The starting design is an antibody Fv modelled against helices of a phasin domain-containing protein from Paracoccaceae.

Target: MSFQWDDFIKRVLDGASLLAAQTVKGAVDQARKDTETFLRDTREKLERWTRALAKGDLERDEFELLIAARRSNMKMHALQAAGVTQNSLERFRSGLISLLIDSAFDVVS

Starting design: VH: EVQLVESGGGLVQPGGSLRLSCAASGFTIRSSVISWVRQAPGKGLEWVASIVLLFGLTDYADSVKGRFTISADTSKNTAYLQMNSLRAEDTAVYYCARGKIHNPAFDLWGQGTLVTVSS VL: DIQMTQSPSSLSASVGDRVTITCRASQDINKYLAWYQQKPGKAPKLLIYSADKLQSGVPSRFSGSGSGTDFTLTISSLQPEDFATYYCQQTLTLAFTFGQGTKVEIK

Predicted starting complex, target first:
């Protein structure tokens, strides 16, 4: 069971593009940029927790809670500068949390 | 042994209703993009509707908005297309198809189910 | 919705020919473009995803290229089993619209 950061990033960015096309229409590039920023800034924790998940040292529900707690770290500066509404931002954040969890489960399988 | 199996097609009068089912096996629809695509006799492929349960998102072709509803039941691992106010131009083979959220191209298709809307 | 326009609508070719089919999107779709093959009475089959990635099990004579709005499917040396209808599809948004199709016929 080996975790590949580049595969995880690719999965998240591609899923975020689909999510953004529907939730923050017209600002997909900004959504990708904000997602990249979040992934870069949170890499150490994401790698550590996903490796622990893969080893069985972290339970799935514990992993989900750790990821959900990262919501406040999703600053979304590029989306905010693009004038995206608060409701659209929150839908994007919620989708991104779900996507991070799903992408990690998919990669460690 | 991943597959999609459509059912529920048949003959229906204009203005009638029909519900199509798309049963998935070998993967979970919760983490998938599930779509309906139709093909009228001798014609090309037409995207009809999509659902992404993970995101709570749906979308519909303009030709079916307000008449068709896509839904899914994760406990049955099955997606549905409720078709109301059917018209002759809705006559087609209806396929369900799957994409992955990170790679939504349709890598899995069902066999199709025929819907005929005729007096 | 994003409109997808294929060219040509049909073509005739011989076994061994190089075949090129083009697809244009009504707006920038980056690399979010798929190609499908369909034979009569069968469901479509995925050939190419992400504009240029070959789906598992698809022969290497199929290739895709392009980004933005203009895309190309190439069959480097047409085989008898390649006579079919080909469709492009945008995969950027949930409105997964298709091109009108290109029928490849035996000359």
């Amino acid at each position: 069971m080996s975790f590949q950061w580049d595969d995880f990033i690719k999965r998240v960015l591609d899923g975020a593009s689909l999510l953004a096309a529907q939730t923050v229409k017209g600002a997909v590039d900004q959504a990708r940029k904000d997602t990249e920023t979040f992934l870069r800034d949170t890499r150490e924790k994401l790698e550590r927790w996903t490796r622990a998940l893969a080893k069985g040292d972290l339970e799935r529900d514990e992993f989900e809670l750790l990821i959900a707690a990262r919501r406040s770290n999703m600053k979304m500066h590029a989306l905010q500068a693009a004038g995206v509404t608060q409701n659209s931002l929150e839908r994007f954040r919620s989708g991104l949390i779900s996507l991070l969890i799903d992408s990690a489960f998919d990669v460690v399988s | 042994e991943v597959q999609l199996v459509e059912s529920g097609g048949g003959l229906v009068q204009p203005g009638g209703s029909l519900r199509l089912s798309c049963a998935a096996s070998g993967f979970t629809i919760r983490s998938s993009v599930i779509s309906w695509v139709r093909q009228a006799p001798g014609k090309g492929l037409e995207w009809v509707a999509s659902i992404v349960l993970l995101f709570g998102l749906t979308d519909y072709a303009d030709s079916v908005k307000g008449r068709f509803t896509i839904s899914a039941d994760t406990s049955k691992n099955t997606a549905y297309l409720q078709m109301n106010s059917l018209r002759a131009e809705d006559t087609a083979v209806y396929y369900c198809a799957r994409g992955k959220i990170h790679n939504p191209a349709f890598d899995l298709w069902g066999q199709g189910t025929l819907v005929t809307v005729s007096s | 919705d994003i409109q997808m326009t294929q060219s040509p609508s049909s073509l005739s070719a011989s076994v061994g020919d190089r075949v090129t089919i083009t697809c244009r999107a009504s707006q920038d779709i980056n690399k979010y473009l798929a190609w499908y093959q369909q034979k009569p009475g069968k469901a479509p089959k995925l050939l190419i995803y992400s504009a240029d990635k070959l789906q598992s099990g698809v022969p290497s004579r199929f290739s895709g290229s392009g980004s933005g709005t203009d895309f190309t499917l190439t069959i480097s040396s047409l085989q008898p089993e390649d006579f079919a209808t080909y469709y492009c599809q945008q995969t950027l948004t949930l409105a997964f619209t298709f091109g009108q199709g290109t029928k490849v016929e035996i000359k």

Every structure and binding outcome here comes from prediction, and nothing has been measured. Residues are numbered sequentially along each chain, not by an antibody scheme. Binder residues are marked VH or VL, and unmarked residues belong to the target.

In CDR-H2, VH Phe55 rests on a nonpolar patch formed by Leu19, Gly95 and Leu99. Beside it, VH Leu54 lies against Ser98 and Asp102, and VH Leu57 against Gln22. VH Ser31 hydrogen-bonds to Asp102, while VH His102 both leans on and hydrogen-bonds to Arg11. In the light chain, VL Tyr32 hydrogen-bonds to Ser17, VL Thr93 meets Ala21, and VL Leu94 covers Leu18 and Gln22. Each mutant is built on, and compared with, the best design so far, called the parent.

## Mutant 1

Q: Does VH I101Q/VL Y32L weaken the interaction between binder and target?

A: Yes, it greatly weakens the predicted interaction. In the parent, VH Ile101 grazes Asp14, Gly15, Leu18 and Leu99, and VL Tyr32 bonds to Ser17. Glutamine brings a polar amide near two leucines, and the new leucine side chain cannot hydrogen-bond. Either could matter, but the mutant has no reliable bound structure to tell us.

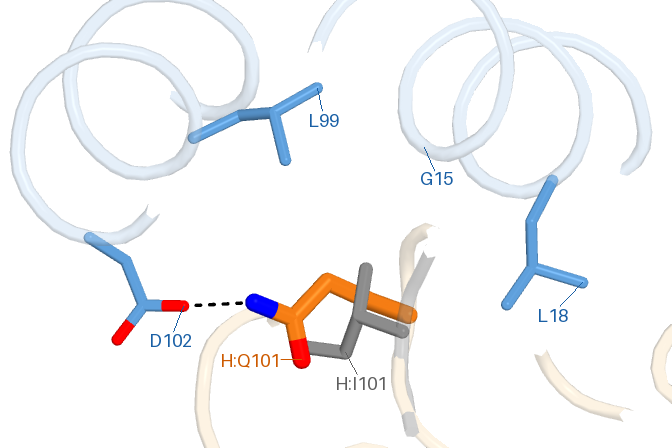
VH I101Q near target Gly15, Leu18, Leu99 and Asp102, with the old side chain gray, the new one orange and target residues blue. The close-ups each come from a single predicted structure, whose polar contacts are dashed; a bond that most other predictions lack is treated as absent in the text.

## Mutant 2

Q: Say we engineer VH F55D/VH L57I/VL T91S into the binder. Gain, loss, or no real change?

A: A large predicted loss. The binder can no longer be placed with confidence. VH L57I, next to Gln22, is conservative, and VL Thr91 only brushes Leu18 to begin with. Suspicion therefore falls on VH F55D, since burying a carboxylate against Leu19 and Leu99 is costly, though the changes are not tested separately.

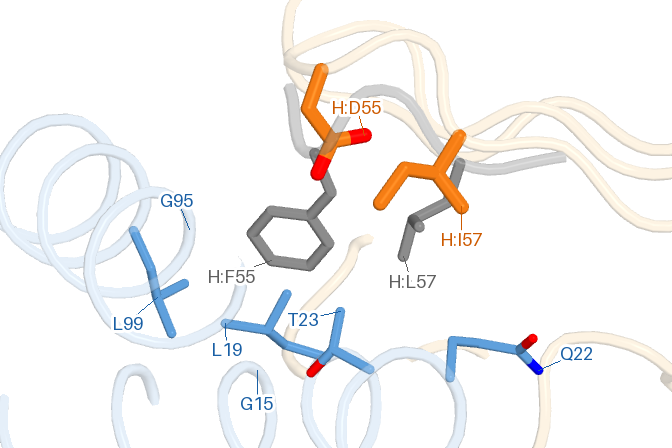
VH F55D/VH L57I laid onto the parent's pose, with target Leu19, Gln22, Thr23, Gly95 and Leu99.

## Mutant 3

Q: Would you expect VH I101Q alone to loosen the binder's hold?

A: Yes, the modelled hold loosens. The glutamine gains a hydrogen bond to Asp102, but isoleucine's light contacts around Leu18 and Leu99 disappear, and VL Leu94 comes off Leu18. The new bond apparently does not repay the lost nonpolar contact. The drop is smaller than in mutant 1, suggesting that VL Y32L adds harm there.

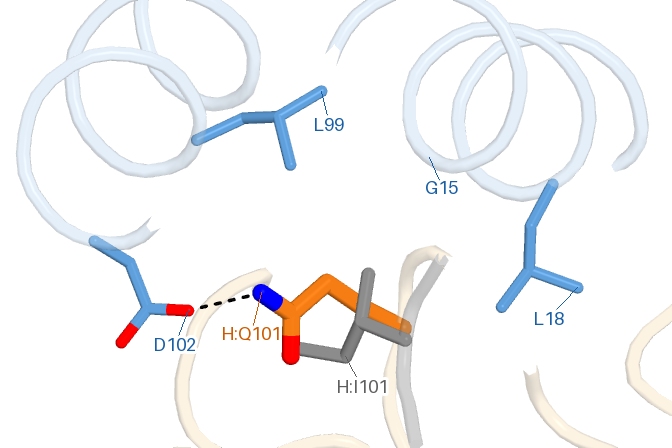
VH I101Q with target Gly15, Leu18, Leu99 and Asp102.

## Mutant 4

Q: Is binding enhanced by VH S31I/VH L57S/VL L92F?

A: No, predicted binding is sharply diminished. Isoleucine cannot keep the bond from VH Ser31 to Asp102, and serine offers Gln22 less surface than VH Leu57 does. Phenylalanine adds bulk where VL Leu92 skims Leu18 and Ala21. No dependable complex emerges, so we cannot divide the blame.

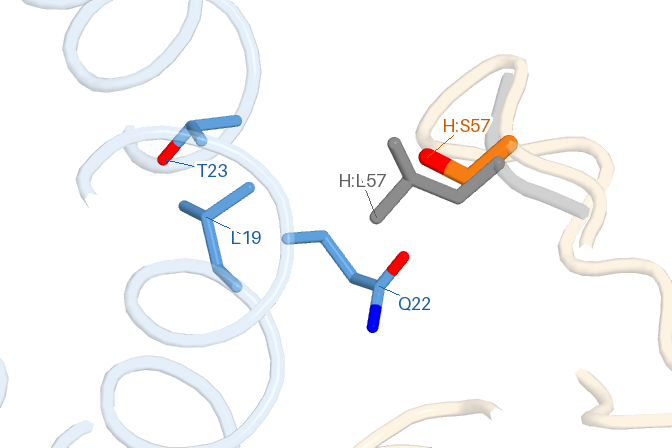
VH L57S with target Leu19, Gln22 and Thr23.

## Mutant 5

Q: Assume VH S31G/VH L54F/VL Y32H is introduced. Is binding predicted to drop?

A: Yes, it is predicted to drop steeply. With the mutant's placement uncertain, we can reason only from the parent. Two changes converge on Asp102: glycine removes the hydroxyl of VH Ser31, and a rigid ring replaces VH Leu54. Histidine, shorter than VL Tyr32, may also fail to reach Ser17.

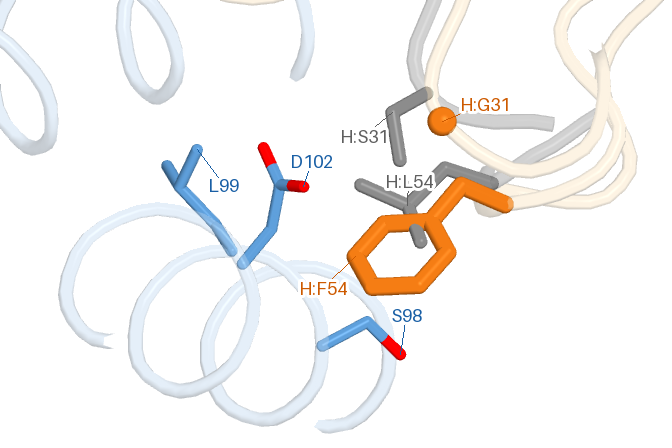
VH S31G/VH L54F with target Ser98, Leu99 and Asp102.

## Mutant 6

Q: Does VL L94R leave the design binding better or worse than the parent?

A: Far worse, by prediction. VL Leu94 lies against Leu18 and Gln22, and with arginine there, no convincing binding mode remains. This single change is responsible, probably because a long, charged side chain fits poorly against Leu18.

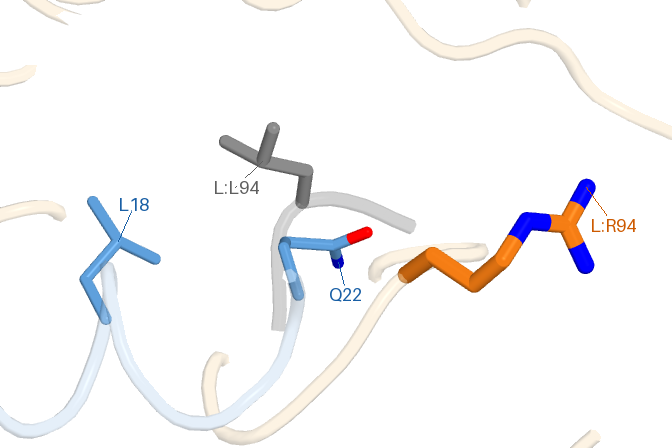
VL L94R laid onto the parent's pose, with target Leu18 and Gln22.

## Mutant 7

Q: Does VH L54N/VL Y32R/VL A95Q weaken the interaction?

A: Yes, the computed interaction weakens. VH Asn54 stays against Ser98 and makes a backbone hydrogen bond with it, plus a hydrogen bond to Asp102. However, VL Arg32 trades the Ser17 bond for glancing contacts, and VL Gln95 loses alanine's faint touch on Gln22. VH Ser31 also releases Asp102, and VL Thr93 leaves Ala21. The scattered losses seem to outweigh the local gains.

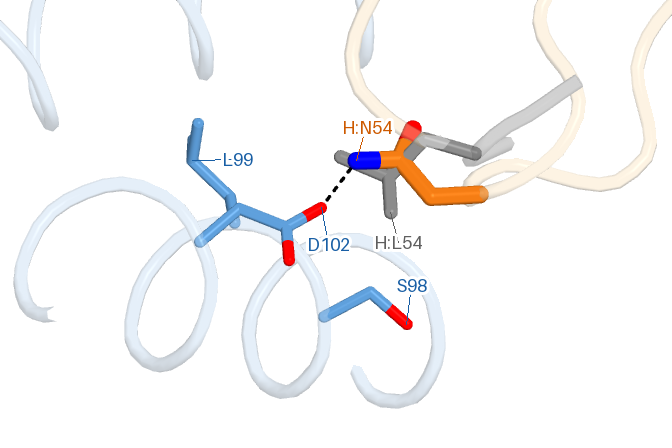
VH L54N with target Ser98, Leu99 and Asp102.

## Mutant 8

Q: Say we introduce VH I101T/VL L92F/VL L94F. Gain, loss, or no real change?

A: A large loss in predicted binding. VH Thr101 and VL Phe94 keep their predecessors' contacts, and VL Phe92 adds only a light touch on Val28. Elsewhere, VH Pro104 settles onto Leu18, while VH Ser31 loses Asp102 and VL Thr93 loses Ala21. These modest shifts do not explain so large a fall.

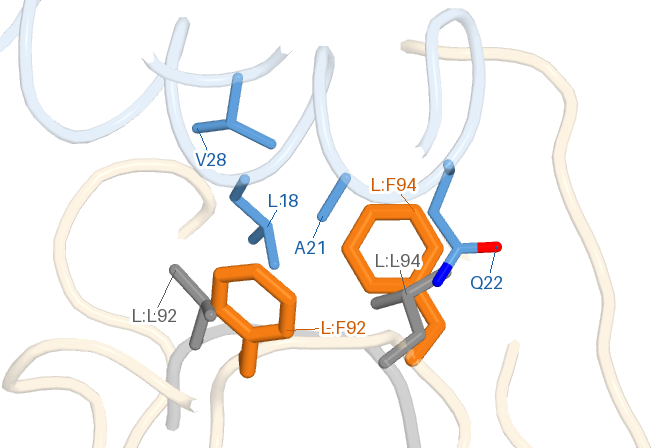
VL L92F/VL L94F with target Leu18, Ala21, Gln22 and Val28.

## Mutant 9

Q: Would you expect VL L92F alone to loosen the hold?

A: No, it tightens the predicted hold, and this mutant becomes the parent. Where leucine only skims Leu18 and Ala21, the larger ring rests on Val28. VH Pro104 and VL Phe96 close onto Leu18 as VL Leu94 leaves it, so better nonpolar coverage is the likely benefit. The losses in mutants 4 and 8 evidently depend on the accompanying changes.

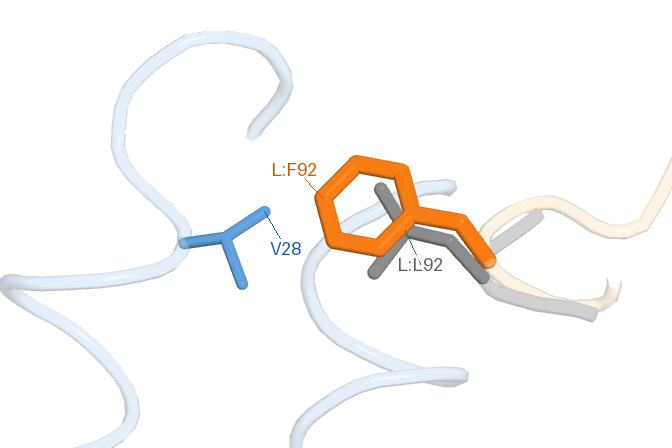
VL L92F with target Val28.

## Mutant 10

Q: Is binding enhanced by VH L57K/VL Y32L?

A: No, it is predicted to be greatly diminished. In the new parent, VH Leu57 lies on Gln22 and Thr23, while VL Tyr32 rests on Ser17 and hydrogen-bonds to the target's Asp14, Ser17 and Arg32. The mutant yields no trustworthy complex. Leucine cannot supply those bonds, and lysine puts a charge into a packing position, so both may contribute.

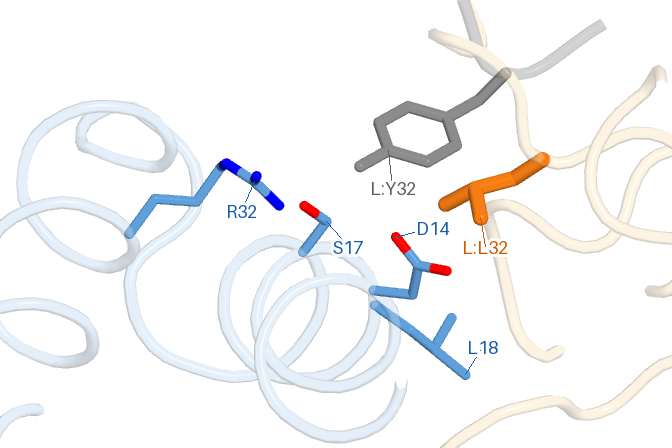
VL Y32L with target Asp14, Ser17, Leu18 and Arg32.

## Mutant 11

Q: Assume VH F55M/VH P104I/VL F92V is introduced. Is binding predicted to drop?

A: Yes, the predicted drop is large. The bound arrangement becomes uncertain after three nonpolar contacts are altered at once. Flexible methionine replaces the ring on the Leu19 patch, isoleucine replaces the loop-stiffening proline on Leu18, and valine is probably too short to reach Val28. Staying hydrophobic is apparently not enough without the shape to match.

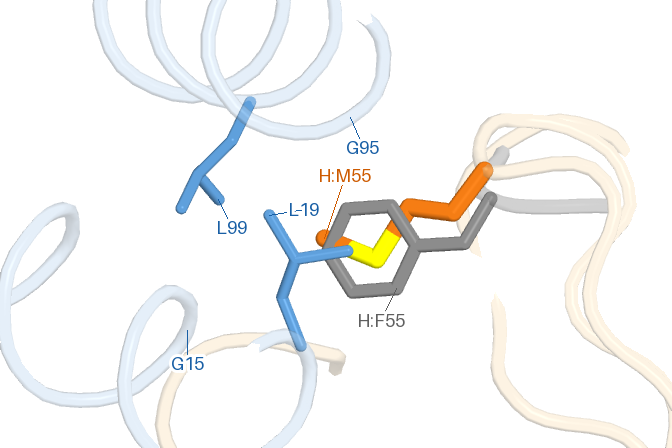
VH F55M with target Gly15, Leu19, Gly95 and Leu99.

## Mutant 12

Q: Tell me, does VH F55W/VH T58Q/VH P104V bind better or worse than the parent?

A: Neither; predicted binding looks about equal, and the parent stays. VH Trp55 keeps the Leu19 patch, reaches Leu18 and hydrogen-bonds to the backbone of Gly95. VL Leu94 also regains Leu18. Against that, VH Val104 only grazes Leu18, VH Gln58 loses a faint contact with Gln22, and VH Leu57 leaves Thr23. The gains and losses may cancel.

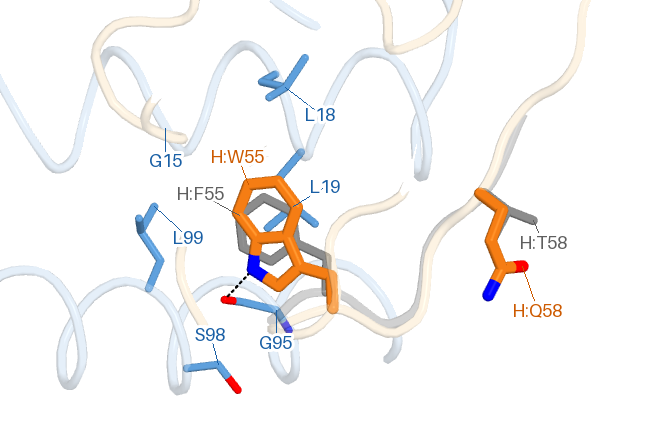
VH F55W/VH T58Q with target Leu18, Leu19, Gly95 and Leu99.

## Mutant 13

Q: Does VH F55H weaken the interaction?

A: Yes, the modelled interaction weakens severely. Phenylalanine covers Leu19, Gly95 and Leu99, whereas with histidine the binder finds no assured position. Histidine is aromatic too, but smaller and much more polar, which suggests that this patch needs a hydrophobic partner.

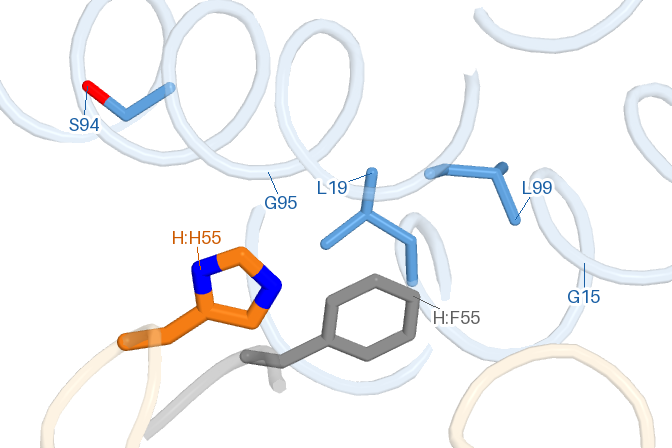
VH F55H with target Gly15, Leu19, Gly95 and Leu99.

## Mutant 14

Q: Say we make VH F55L/VL Y32R. Gain, loss, or no real change?

A: No real change is predicted, so the parent is kept. VH Leu55 covers the same patch as phenylalanine, so a ring seems dispensable. VL Arg32 only brushes Asp14 and Ser17, without tyrosine's hydrogen bonds. VH Leu57 leaves Thr23, and VH Pro104 and VL Phe96 leave Leu18. The contacts do not explain why these losses cost so little.

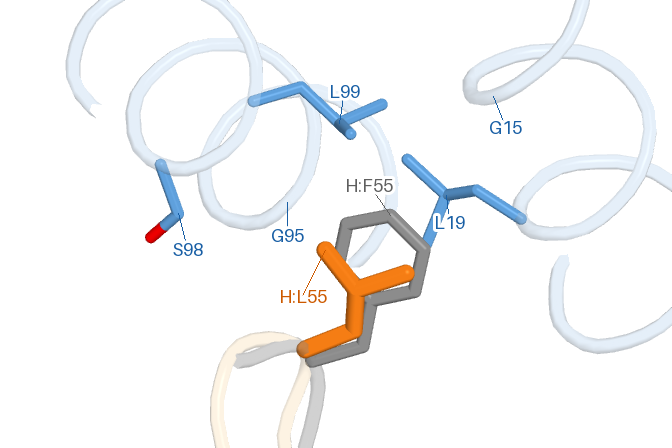
VH F55L with target Leu19, Gly95, Ser98 and Leu99.

## Mutant 15

Q: Would you expect VH R30V/VL Y32F to loosen the hold?

A: Yes, it is predicted to loosen. Neither arginine nor valine at VH 30 makes steady contact with the target. VL Phe32 still rests on Ser17 but, lacking the hydroxyl, loses the bonds to the target's Asp14, Ser17 and Arg32. Since mutant 14 tolerates losing those bonds, the trouble may be a wholly nonpolar group in polar surroundings, or an indirect effect of VH R30V.

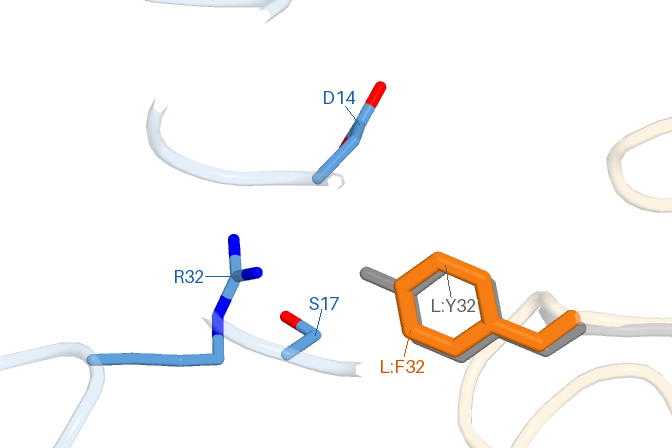
VL Y32F with target Asp14, Ser17 and Arg32.

## Mutant 16

Q: Is binding enhanced by VH I101V/VL T93S?

A: Yes, predicted binding is enhanced, and both changes pass into the new parent. Each trims away one carbon while preserving the side chain's character. VH Val101 keeps isoleucine's light contacts with Asp14, Gly15, Leu18 and Leu99. VL Ser93 exchanges threonine's firm contact with Ala21 for a light touch on Leu18, Ala21 and Gln22. Less bulk may let the loops settle, but the contacts show no clear cause.

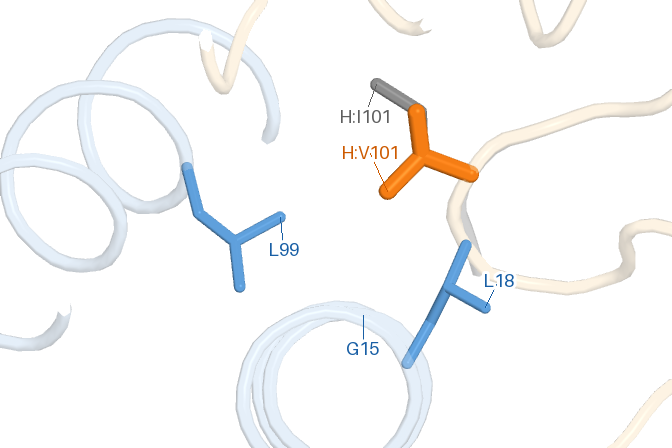
VH I101V with target Gly15, Leu18 and Leu99.

## Mutant 17

Q: Assume VH R30Y/VL N30D/VL Y32K is introduced. Is binding predicted to drop?

A: No, it is predicted to rise, and all three changes are kept. Neither VH 30 nor VL 30 has a steady target contact, before or after. In this parent VL Tyr32 rests on Ser17 without its earlier hydrogen bonds, and the lysine replacing it just reaches Asp14 and Ser17. Attraction between VL Lys32 and Asp14, or between VL Asp30 and the target's Arg32, could help, but no change is isolated.

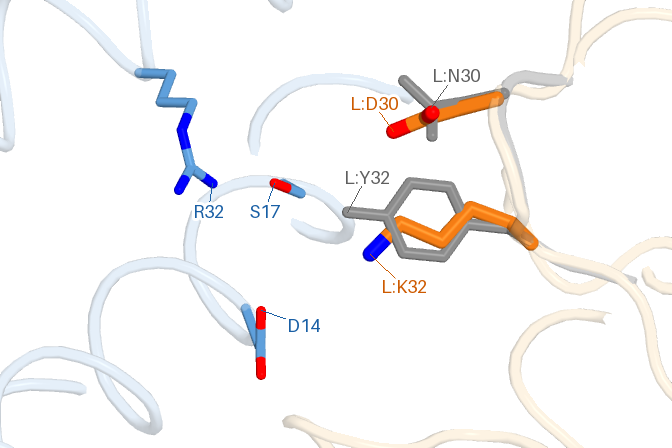
VL N30D/VL Y32K with target Asp14, Ser17 and Arg32.

## The final design

Mutant 17 is the best design overall, with far better predicted binding than the start. It carries VH R30Y/I101V and VL N30D/Y32K/L92F/T93S.

Final design: VH: EVQLVESGGGLVQPGGSLRLSCAASGFTIYSSVISWVRQAPGKGLEWVASIVLLFGLTDYADSVKGRFTISADTSKNTAYLQMNSLRAEDTAVYYCARGKVHNPAFDLWGQGTLVTVSS VL: DIQMTQSPSSLSASVGDRVTITCRASQDIDKKLAWYQQKPGKAPKLLIYSADKLQSGVPSRFSGSGSGTDFTLTISSLQPEDFATYYCQQTFSLAFTFGQGTKVEIK

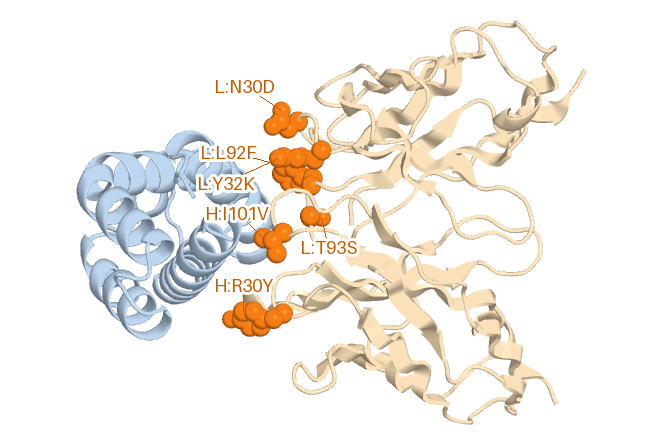
The final complex, with the target pale blue, the binder pale orange and side chains that differ from the start as orange spheres.

## What this target wants

The predictions favor a hydrophobic center. VH 55 needs a sizeable nonpolar side chain over Leu19, Gly95 and Leu99. Phenylalanine serves, and tryptophan and leucine are tolerated in the combinations tried. VH Pro104 and VL Phe96 cover Leu18. Phenylalanine at VL 92 is the only change shown to help on its own, resting first on Val28 and in the final design on Ala21. VH 101 appears to suit a compact aliphatic residue such as valine.

Around that center, VH Leu54 lies against Ser98 and Asp102, and VH Leu57 against Gln22 and Thr23. VL Leu94 rests on Gln22 and makes a backbone hydrogen bond with it, and VH Asp59 bonds to the same glutamine. VH His102 bonds to Arg11 while leaning on it and on Asp14. At VL 32, near Asp14 and Ser17, the predictions lean toward a long side chain with a polar or positive tip, though every change there comes with others.

The predictions argue most directly against histidine at VH 55, glutamine at VH 101 and arginine at VL 94, all of which put polar groups beside the target's leucines. With less certainty, they disfavor aspartate at VH 55 and purely nonpolar residues at VL 32. On this target, they favor keeping well-fitted nonpolar contact over trading it for an extra hydrogen bond.